A surface made of loops and helix ends poses a mixed chemical problem: exposed backbone groups, carboxylates and small nonpolar patches lie side by side, and a binder must suit them all at once. Our example is a type II toxin-antitoxin system HicA family toxin from a Deltaproteobacteria bacterium, possibly just one domain of it, and the binder is a nanobody. All structures and binding effects here are computed, and none is measured.

Target sequence: MNYTGKHLTKAALKLGYMIKEGGKHILVFDPTTGRLISIFPRGKIKKKGTLAAILKQLGVTEAELKNLI

Starting nanobody: QVQLVESGGGLVQPGGSLRLSCAASGFTIDTLSYGWFRQDPGKEREFVAALRMTDDTAAYADSVKGRFTISRDNAKNTLYLQMNNPKPEDTAVYYCARALGVLLPTSPEDYAYWGQGTQVTVSS

A model of the two together, with the target as the first chain:
């Protein structure tokens, strides 16, 4: 499945993170500390290595992501 | 692939100590919330402790406050429960659990993944 920033945003919101849009990218924050957790583009996530890094930052597997979107 | 494996259970004397470990594989534990629960045969799982991994905020059941400590080692991808001054009523199977969220839930219904459990027996 090809994932986009919209898919990752939906998952991040369900996980309880906060989202801010910063120009060409979506920013994910921990609501309790204000720390930046992840950054990804709005559009398609083109590289598998980039997706894996984002998922690690969010704290979920790809299987869990599929169930959140 | 996603696994939580508890270890470190066994027989302990009242007033002693025991440390439980929960090794995670298939994901990292540096975000979301994780907890320890315990269960007697025929009863529902009871909340023991939980940790929010982004800021180390912890919650404890009243029955264990001041005696048990939840902690983690991100380098080992492992959650811990330090059990000091255990009592016979702490005898149970202990489970670690993973919530799919950064909130600090205390109900078993809010946890999505569970280990197989480790028995702790506190001698009377």
């Amino acid at each position: 499945m090809n994932y986009t920033g919209k898919h990752l945003t939906k998952a991040a919101l369900k996980l309880g993170y906060m989202i801010k849009e910063g120009g060409k990218h979506i920013l994910v924050f921990d609501p309790t500390t204000g720390r930046l957790i992840s950054i990804f583009p709005r559009g398609k996530i083109k590289k598998k290595g980039t997706l894996a890094a984002i998922l690690k930052q969010l704290g979920v597997t790809e299987a869990e992501l599929k169930n959140l979107i | 692939q996603v696994q939580l494996v508890e270890s470190g259970g066994g027989l302990v004397q009242p007033g002693g100590s025991l440390r439980l470990s929960c090794a995670a594989s298939g994901f990292t534990i540096d975000t979301l919330s994780y907890g320890w629960f315990r269960q007697d045969p025929g009863k529902e799982r009871e909340f023991v402790a939980a940790l929010r991994m982004t800021d180390d905020t912890a919650a404890y059941a009243d029955s264990v406050k001041g005696r048990f400590t939840i902690s983690r080692d991100n380098a080992k991808n492992t959650l811990y429960l330090q059990m000091n001054n255990p009592k016979p009523e702490d005898t149970a199977v202990y489970y670690c659990a993973r919530a799919l969220g950064v909130l600090l839930p205390t109900s078993p219904e809010d946890y999505a993944y569970w280990g197989q459990g480790t028995q702790v027996t506190v001698s009377s």

Numbering runs sequentially along each chain and follows no antibody scheme.

In the starting model, the binder's CDR1 meets target Y17 and L58, and CDR2 lies against the target loop from D30 to T33. CDR3 reaches both the stretch from L15 to Y17 and the region of G59 and E64. Each mutant is made from the best design so far, which we call the reference, and is compared with it. A mutant is carried forward only if it improves on the reference.

Introducing R52L and R98D is predicted to lower binding sharply. In the reference, R52 of CDR2 rests against target T32, while R98 of CDR3 forms a hydrogen bond to the backbone of target G59 and a salt bridge with E64. The mutant cannot be placed reliably on the target. Aspartate would set a negative charge near a glutamate, a plausible source of trouble, but the two mutations cannot be judged separately.

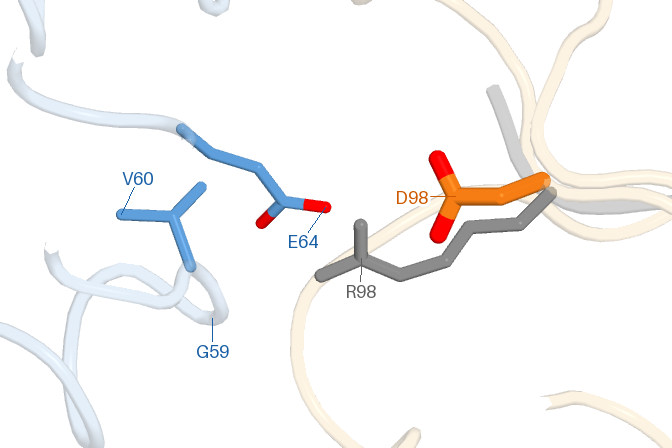
R98D near target G59, V60 and E64, with the mutant laid onto the earlier pose; in the close-ups the old side chain is gray, the new one orange and target residues blue. Throughout, dashed lines are the polar contacts of just the one model drawn; some don't hold up in repeat predictions, and the text doesn't count them.

The modelled interaction between the target and the V102Y mutant suffers badly. V102, in CDR3, makes a backbone-to-backbone hydrogen bond with target L15 and fits its side chain against G16, Y17 and P31. With tyrosine, no dependable pose emerges. The ring is probably too large to fit while that backbone bond holds.

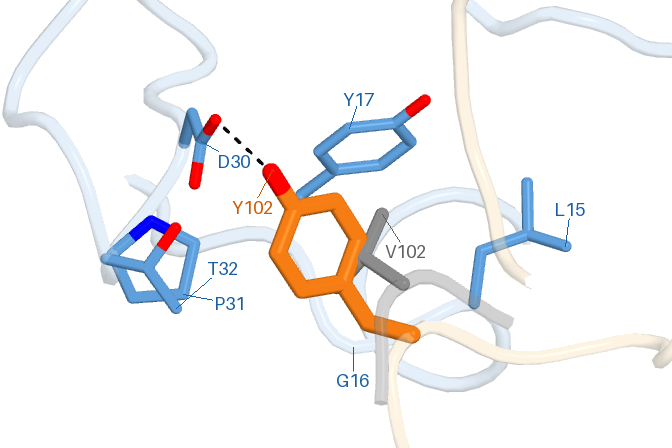
V102Y with target L15, G16, Y17 and D30 to T32.

If L32F and L100M are applied to the binder, predicted binding goes down. L32 of CDR1 only grazes target L15, Y17 and the stretch from L58 to V60, and L100 of CDR3 lies against E64. The mutant's placement is uncertain. Both substitutions stay nonpolar, which suggests a problem of shape at one position or both.

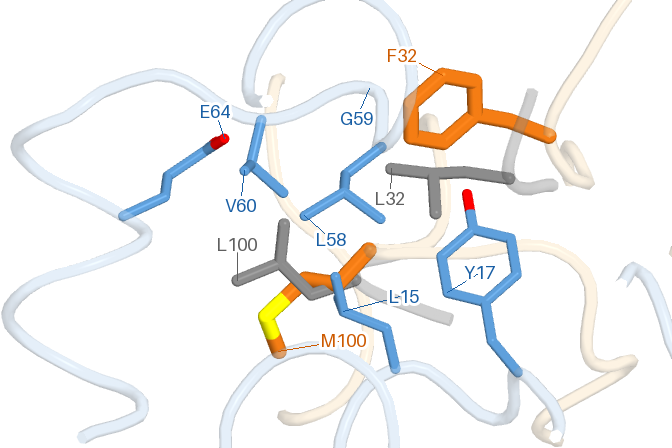
L32F and L100M with target L15, Y17, L58 to V60 and E64.

Introduced together, D55F and L100Q are a predicted setback for binding. D55 of CDR2 hydrogen-bonds to target T32 and touches T33, and phenylalanine cannot make that bond. Glutamine, meanwhile, puts a polar amide where leucine meets target E64. Either change could be responsible, and the model offers no trustworthy arrangement to inspect.

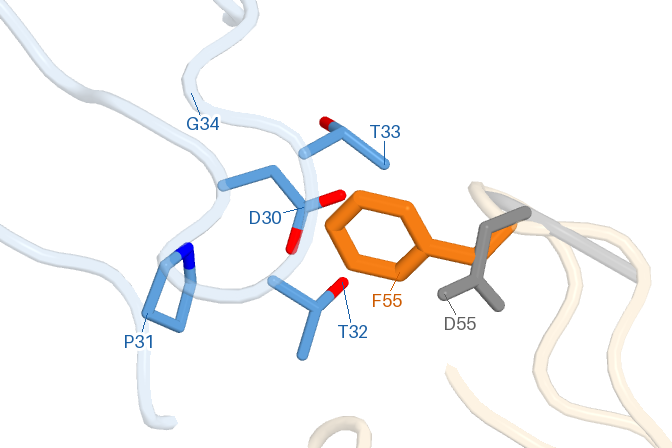
D55F, laid onto the earlier pose, beside the target loop from D30 to G34.

The binder with G101D is a much weaker predicted hit than the reference. G101 of CDR3 only brushes target L15, and the mutant finds no settled position. So light a contact explains little. Perhaps the loop needs glycine's conformational freedom, or perhaps a carboxylate is poorly tolerated beside leucine.

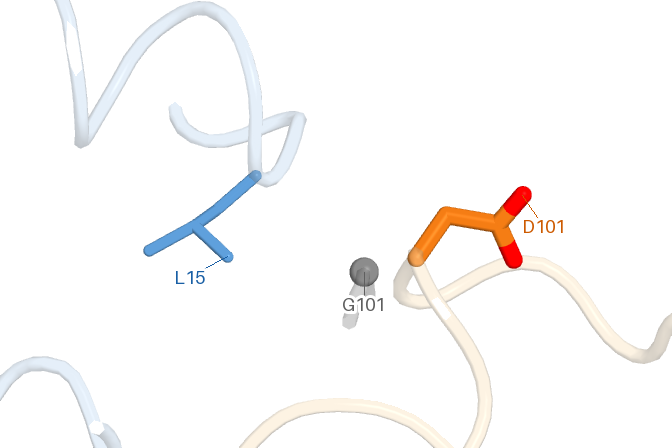
G101D, laid onto the earlier pose, next to target L15.

Introducing T31V and L32V is expected to lower binding greatly. T31 of CDR1 hydrogen-bonds to target Y17 and the backbone of L58. Valine has nearly the same shape but lacks the hydroxyl, and at binder position 32 it shortens a side chain that only just reaches the target. The mutant has no reliable pose, and we cannot say which loss matters more.

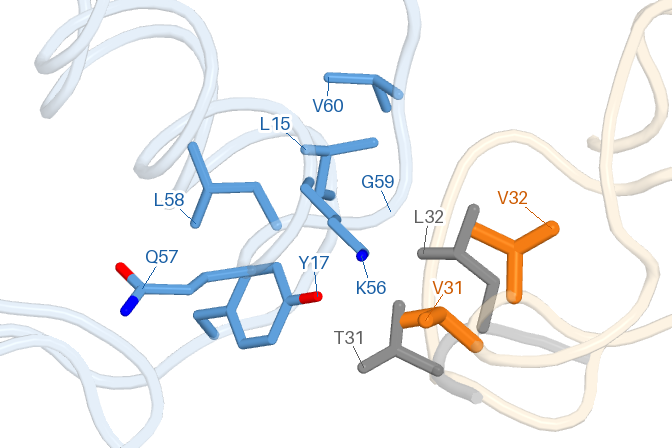
T31V and L32V with target L15, Y17 and K56 to V60.

The modelled interaction between the target and the G26H mutant is essentially unaffected. G26 of CDR1 skims target T61, and histidine makes no lasting contact. Elsewhere, binder Y113 loses its hydrogen bond to target E64 at no evident cost. Position 26 appears to lie at the margin of the site, and the reference stays as it is.

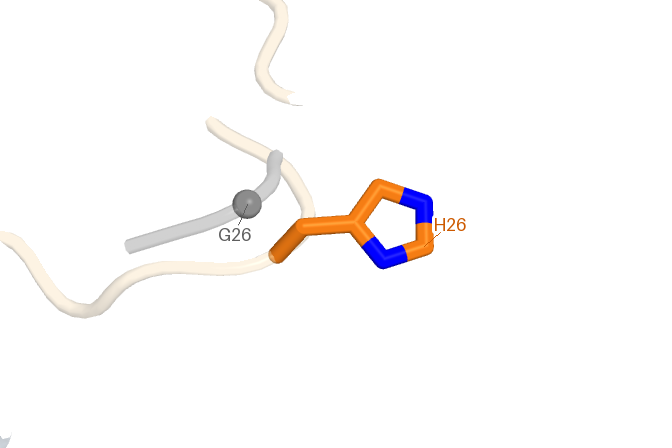
G26H, with no target residue close enough to be drawn.

If D55G and V102I are applied, predicted binding stays flat. Glycine gives up the contacts of binder D55 with target T32 and T33, while isoleucine keeps valine's backbone bond to L15 and its contacts with G16, Y17 and P31. Binder T31 also loses its hydrogen bonds, and T54 its packing against target D30. These contacts may be dispensable, or a gain from one mutation may hide a loss from the other.

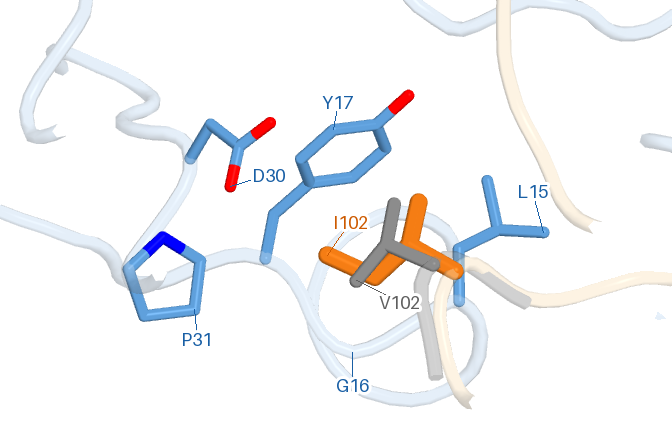
V102I with target L15, G16, Y17, D30 and P31.

Introduced into this binder, R52K with V102I is a neutral change for predicted binding. Where arginine simply rests on target T32, lysine hydrogen-bonds to it and forms a salt bridge with D30. Isoleucine again preserves valine's contacts. However, binder T31 loses its bond to the target L58 backbone, and T54 no longer nestles against target D30. A new salt bridge does not guarantee a net gain.

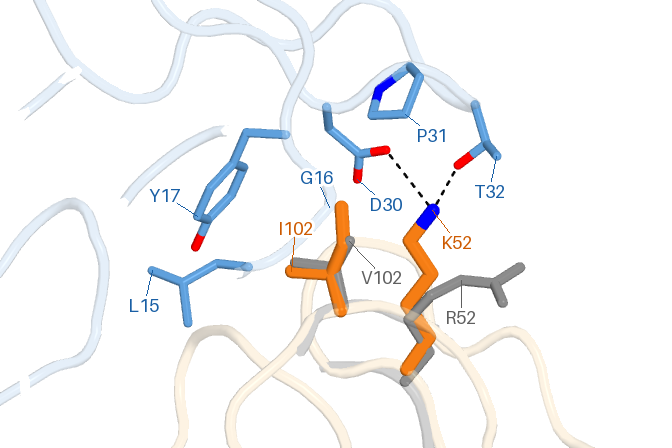
V102I and R52K with target L15 to Y17 and D30 to T32.

The binder with L100F and V102A is a far weaker predicted hit than the reference. One mutation puts a rigid ring where leucine meets target E64, and the other trims the side chain that fits against G16, Y17 and P31. The model cannot dock this mutant with confidence. Crowding, lost packing or both could account for it.

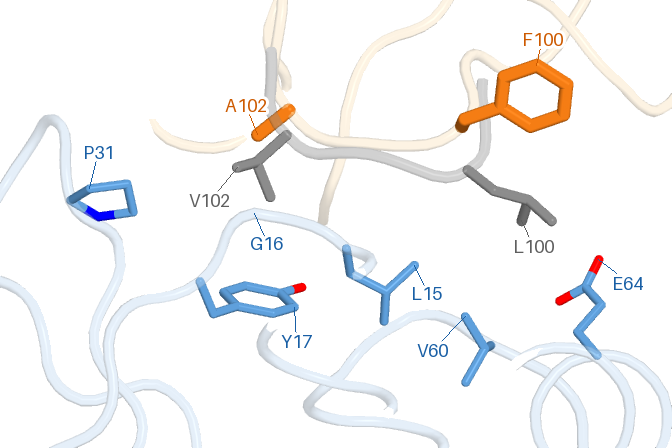
L100F and V102A, laid onto the earlier pose, with target L15 to Y17, P31, V60 and E64.

Introducing Y34A and L103R is predicted to raise binding. Neither Y34 of CDR1 nor L103 of CDR3 has a steady contact with the target; afterward alanine still has none, and arginine just reaches target P31. Binder T31 trades its hydrogen bonds for packing against target G59, and D55 loses its bond to target T32. These contacts do not explain the gain, and neither mutation can take the credit alone. Both are carried forward in the new reference.

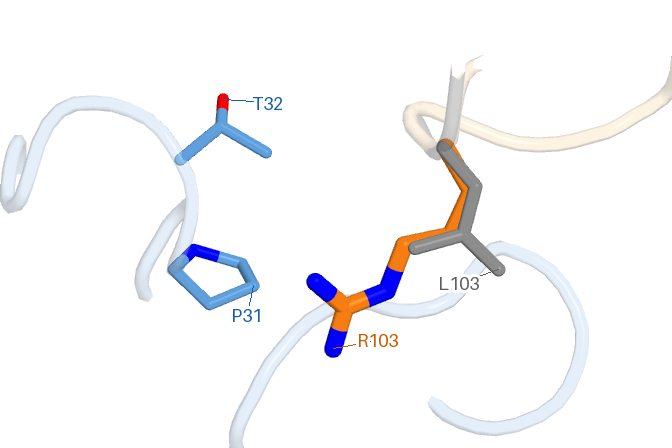
L103R near target P31 and T32.

The modelled interaction between the target and the L100H mutant suffers severely. Binder L100 lies along target E64, and with histidine there the complex has no dependable pose. This time position 100 changes alone. A flat, polar ring seems a poor substitute for a branched aliphatic chain, even beside a glutamate, whose side chain has a nonpolar stem.

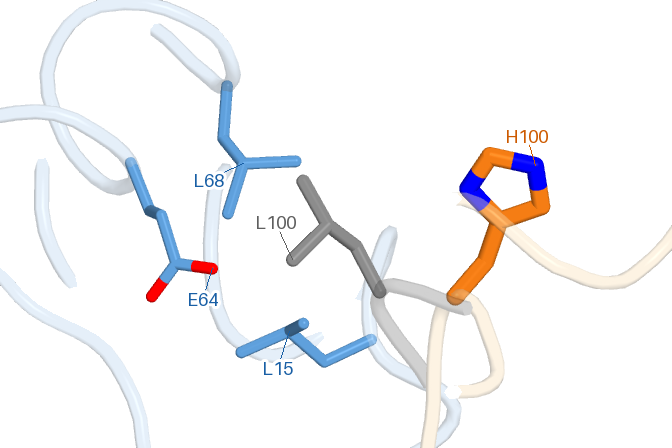
L100H with target L15, E64 and L68.

If V102I is applied by itself, predicted binding goes up. In the current reference, valine bonds to the backbone of target L15 and touches G16 and Y17. Isoleucine keeps all of this and also reaches D30. Its extra carbon probably fills spare room that could not hold tyrosine. The earlier, neutral mutants containing V102I had a second mutation and a different background, so they do not contradict this result. I102 joins the reference.

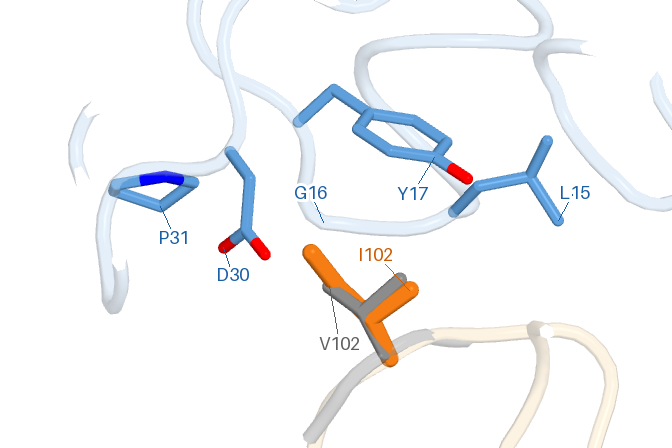
V102I with target L15, G16, Y17, D30 and P31.

Introduced into this binder, R52T is a predicted setback for binding. Arginine leans on target T32, whereas threonine makes no sustained contact, and binder I102 loses its touch on target D30. Threonine is probably too short to span the gap, which both arginine and lysine can cross.

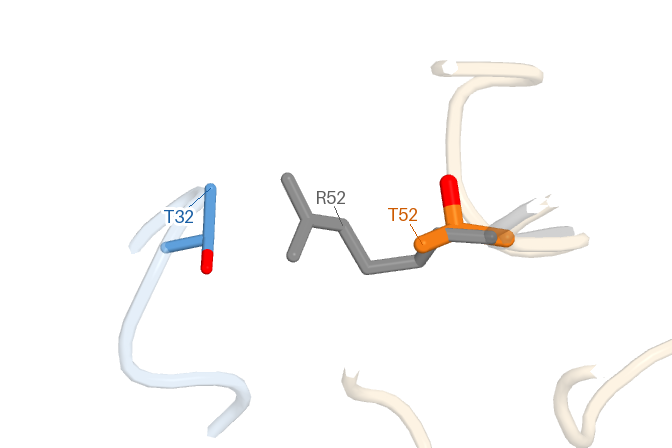
R52T near target T32.

The binder with T54L is a stronger predicted hit than the reference. T54 of CDR2 hydrogen-bonds to target D30. Leucine instead lies against D30 and the strand residue I37, and its backbone forms a hydrogen bond to target R35. The added nonpolar contact and the new bond appear to outweigh the lost hydroxyl. L54 is carried forward.

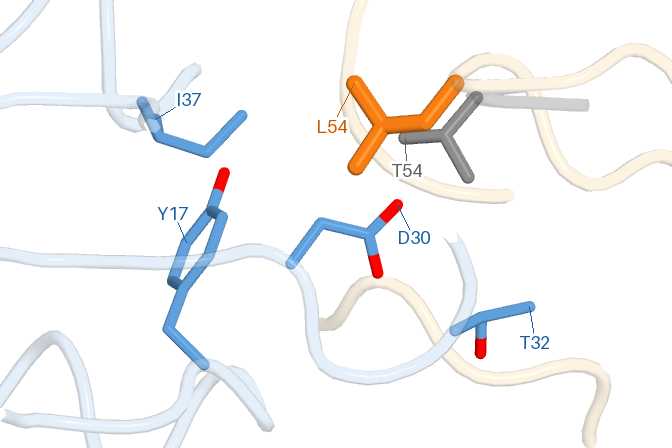
T54L with target Y17, D30, T32 and I37.

Introducing R52S is expected to lower binding steeply. In the reference that now carries L54, binder R52 forms a salt bridge with target D30 and both touches and hydrogen-bonds to T32. Serine retains none of this. Binder D55 also leaves target T33, although I102 regains contact with P31. Taken with the threonine and lysine mutants, this suggests that position 52 needs length and probably a positive charge.

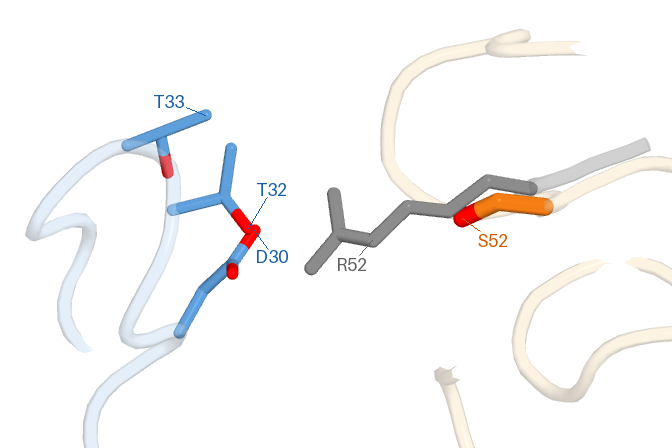
R52S with target D30, T32 and T33.

The modelled interaction between the target and the L100Y mutant suffers. Tyrosine gives up leucine's contact with target E64 and makes only a glancing one with L15. As with histidine, a ring apparently fails to sit where leucine does. Every mutant that replaces binder L100 has fared worse, although only these two isolate the position.

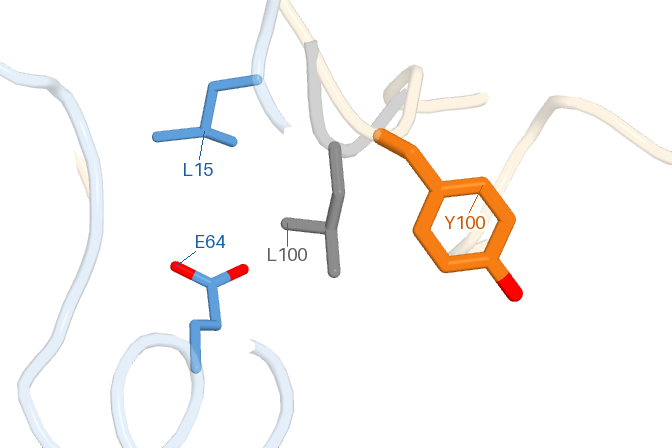
L100Y with target L15 and E64.

If R98A is applied to the binder, predicted binding goes down sharply. Alanine can supply neither the hydrogen bond to the target G59 backbone nor the salt bridge with E64, and the mutant cannot be positioned reliably. Simply removing the arginine is enough, with no opposing charge introduced, so we infer that R98 anchors this side of the interface.

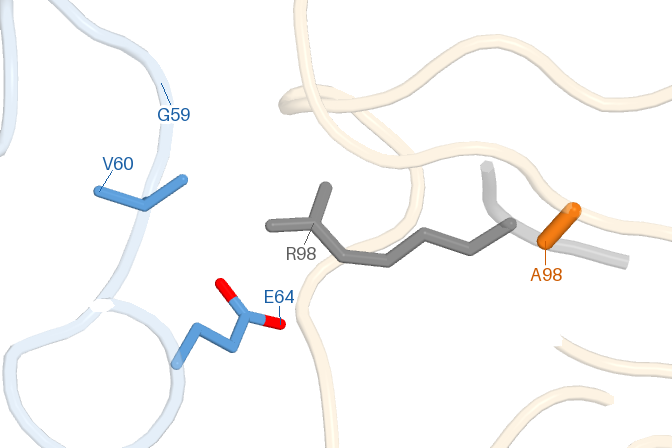
R98A with target G59, V60 and E64.

The best design overall carries Y34A, T54L, V102I and L103R. It is predicted to bind far better than the starting nanobody, and its interface is modelled with confidence.

Final nanobody: QVQLVESGGGLVQPGGSLRLSCAASGFTIDTLSAGWFRQDPGKEREFVAALRMLDDTAAYADSVKGRFTISRDNAKNTLYLQMNNPKPEDTAVYYCARALGIRLPTSPEDYAYWGQGTQVTVSS

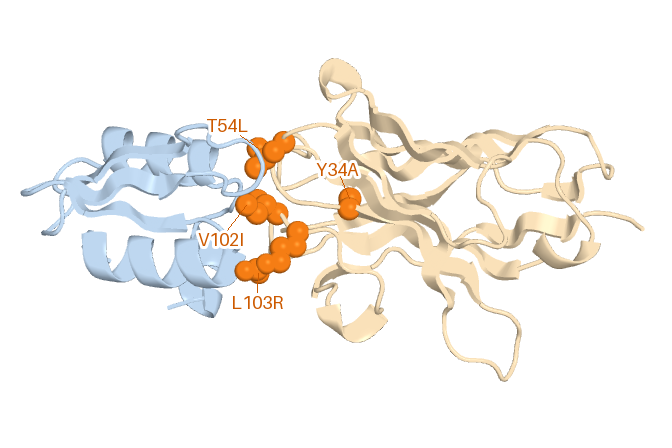
The whole final complex, with the target pale blue, the binder pale orange and the side chains that differ from the start as orange spheres.

For this target, the predictions favor long, positively charged side chains facing the site's carboxylates. Binder R98 serves target E64 and the G59 backbone, and binder R52 serves target D30 and T32. Lysine may also do at position 52, though it appears only alongside V102I.

The predictions also favor closely fitted aliphatic side chains: leucine at binder position 54 against target D30 and I37, leucine at 100 against E64, and isoleucine at 102 against G16, Y17 and D30, with its backbone bonded to L15. Binder T31 and L32 add contact around target G59 and L15, while the side-chain hydrogen bonds first made by binder T31, D55 and Y113 seem expendable. A34 and R103 are favored as a pair, for reasons the contacts leave open. The changes to avoid are short side chains at binder position 52, loss of the arginine at 98, rings at 100, aspartate in place of G101, and anything as bulky as tyrosine at 102.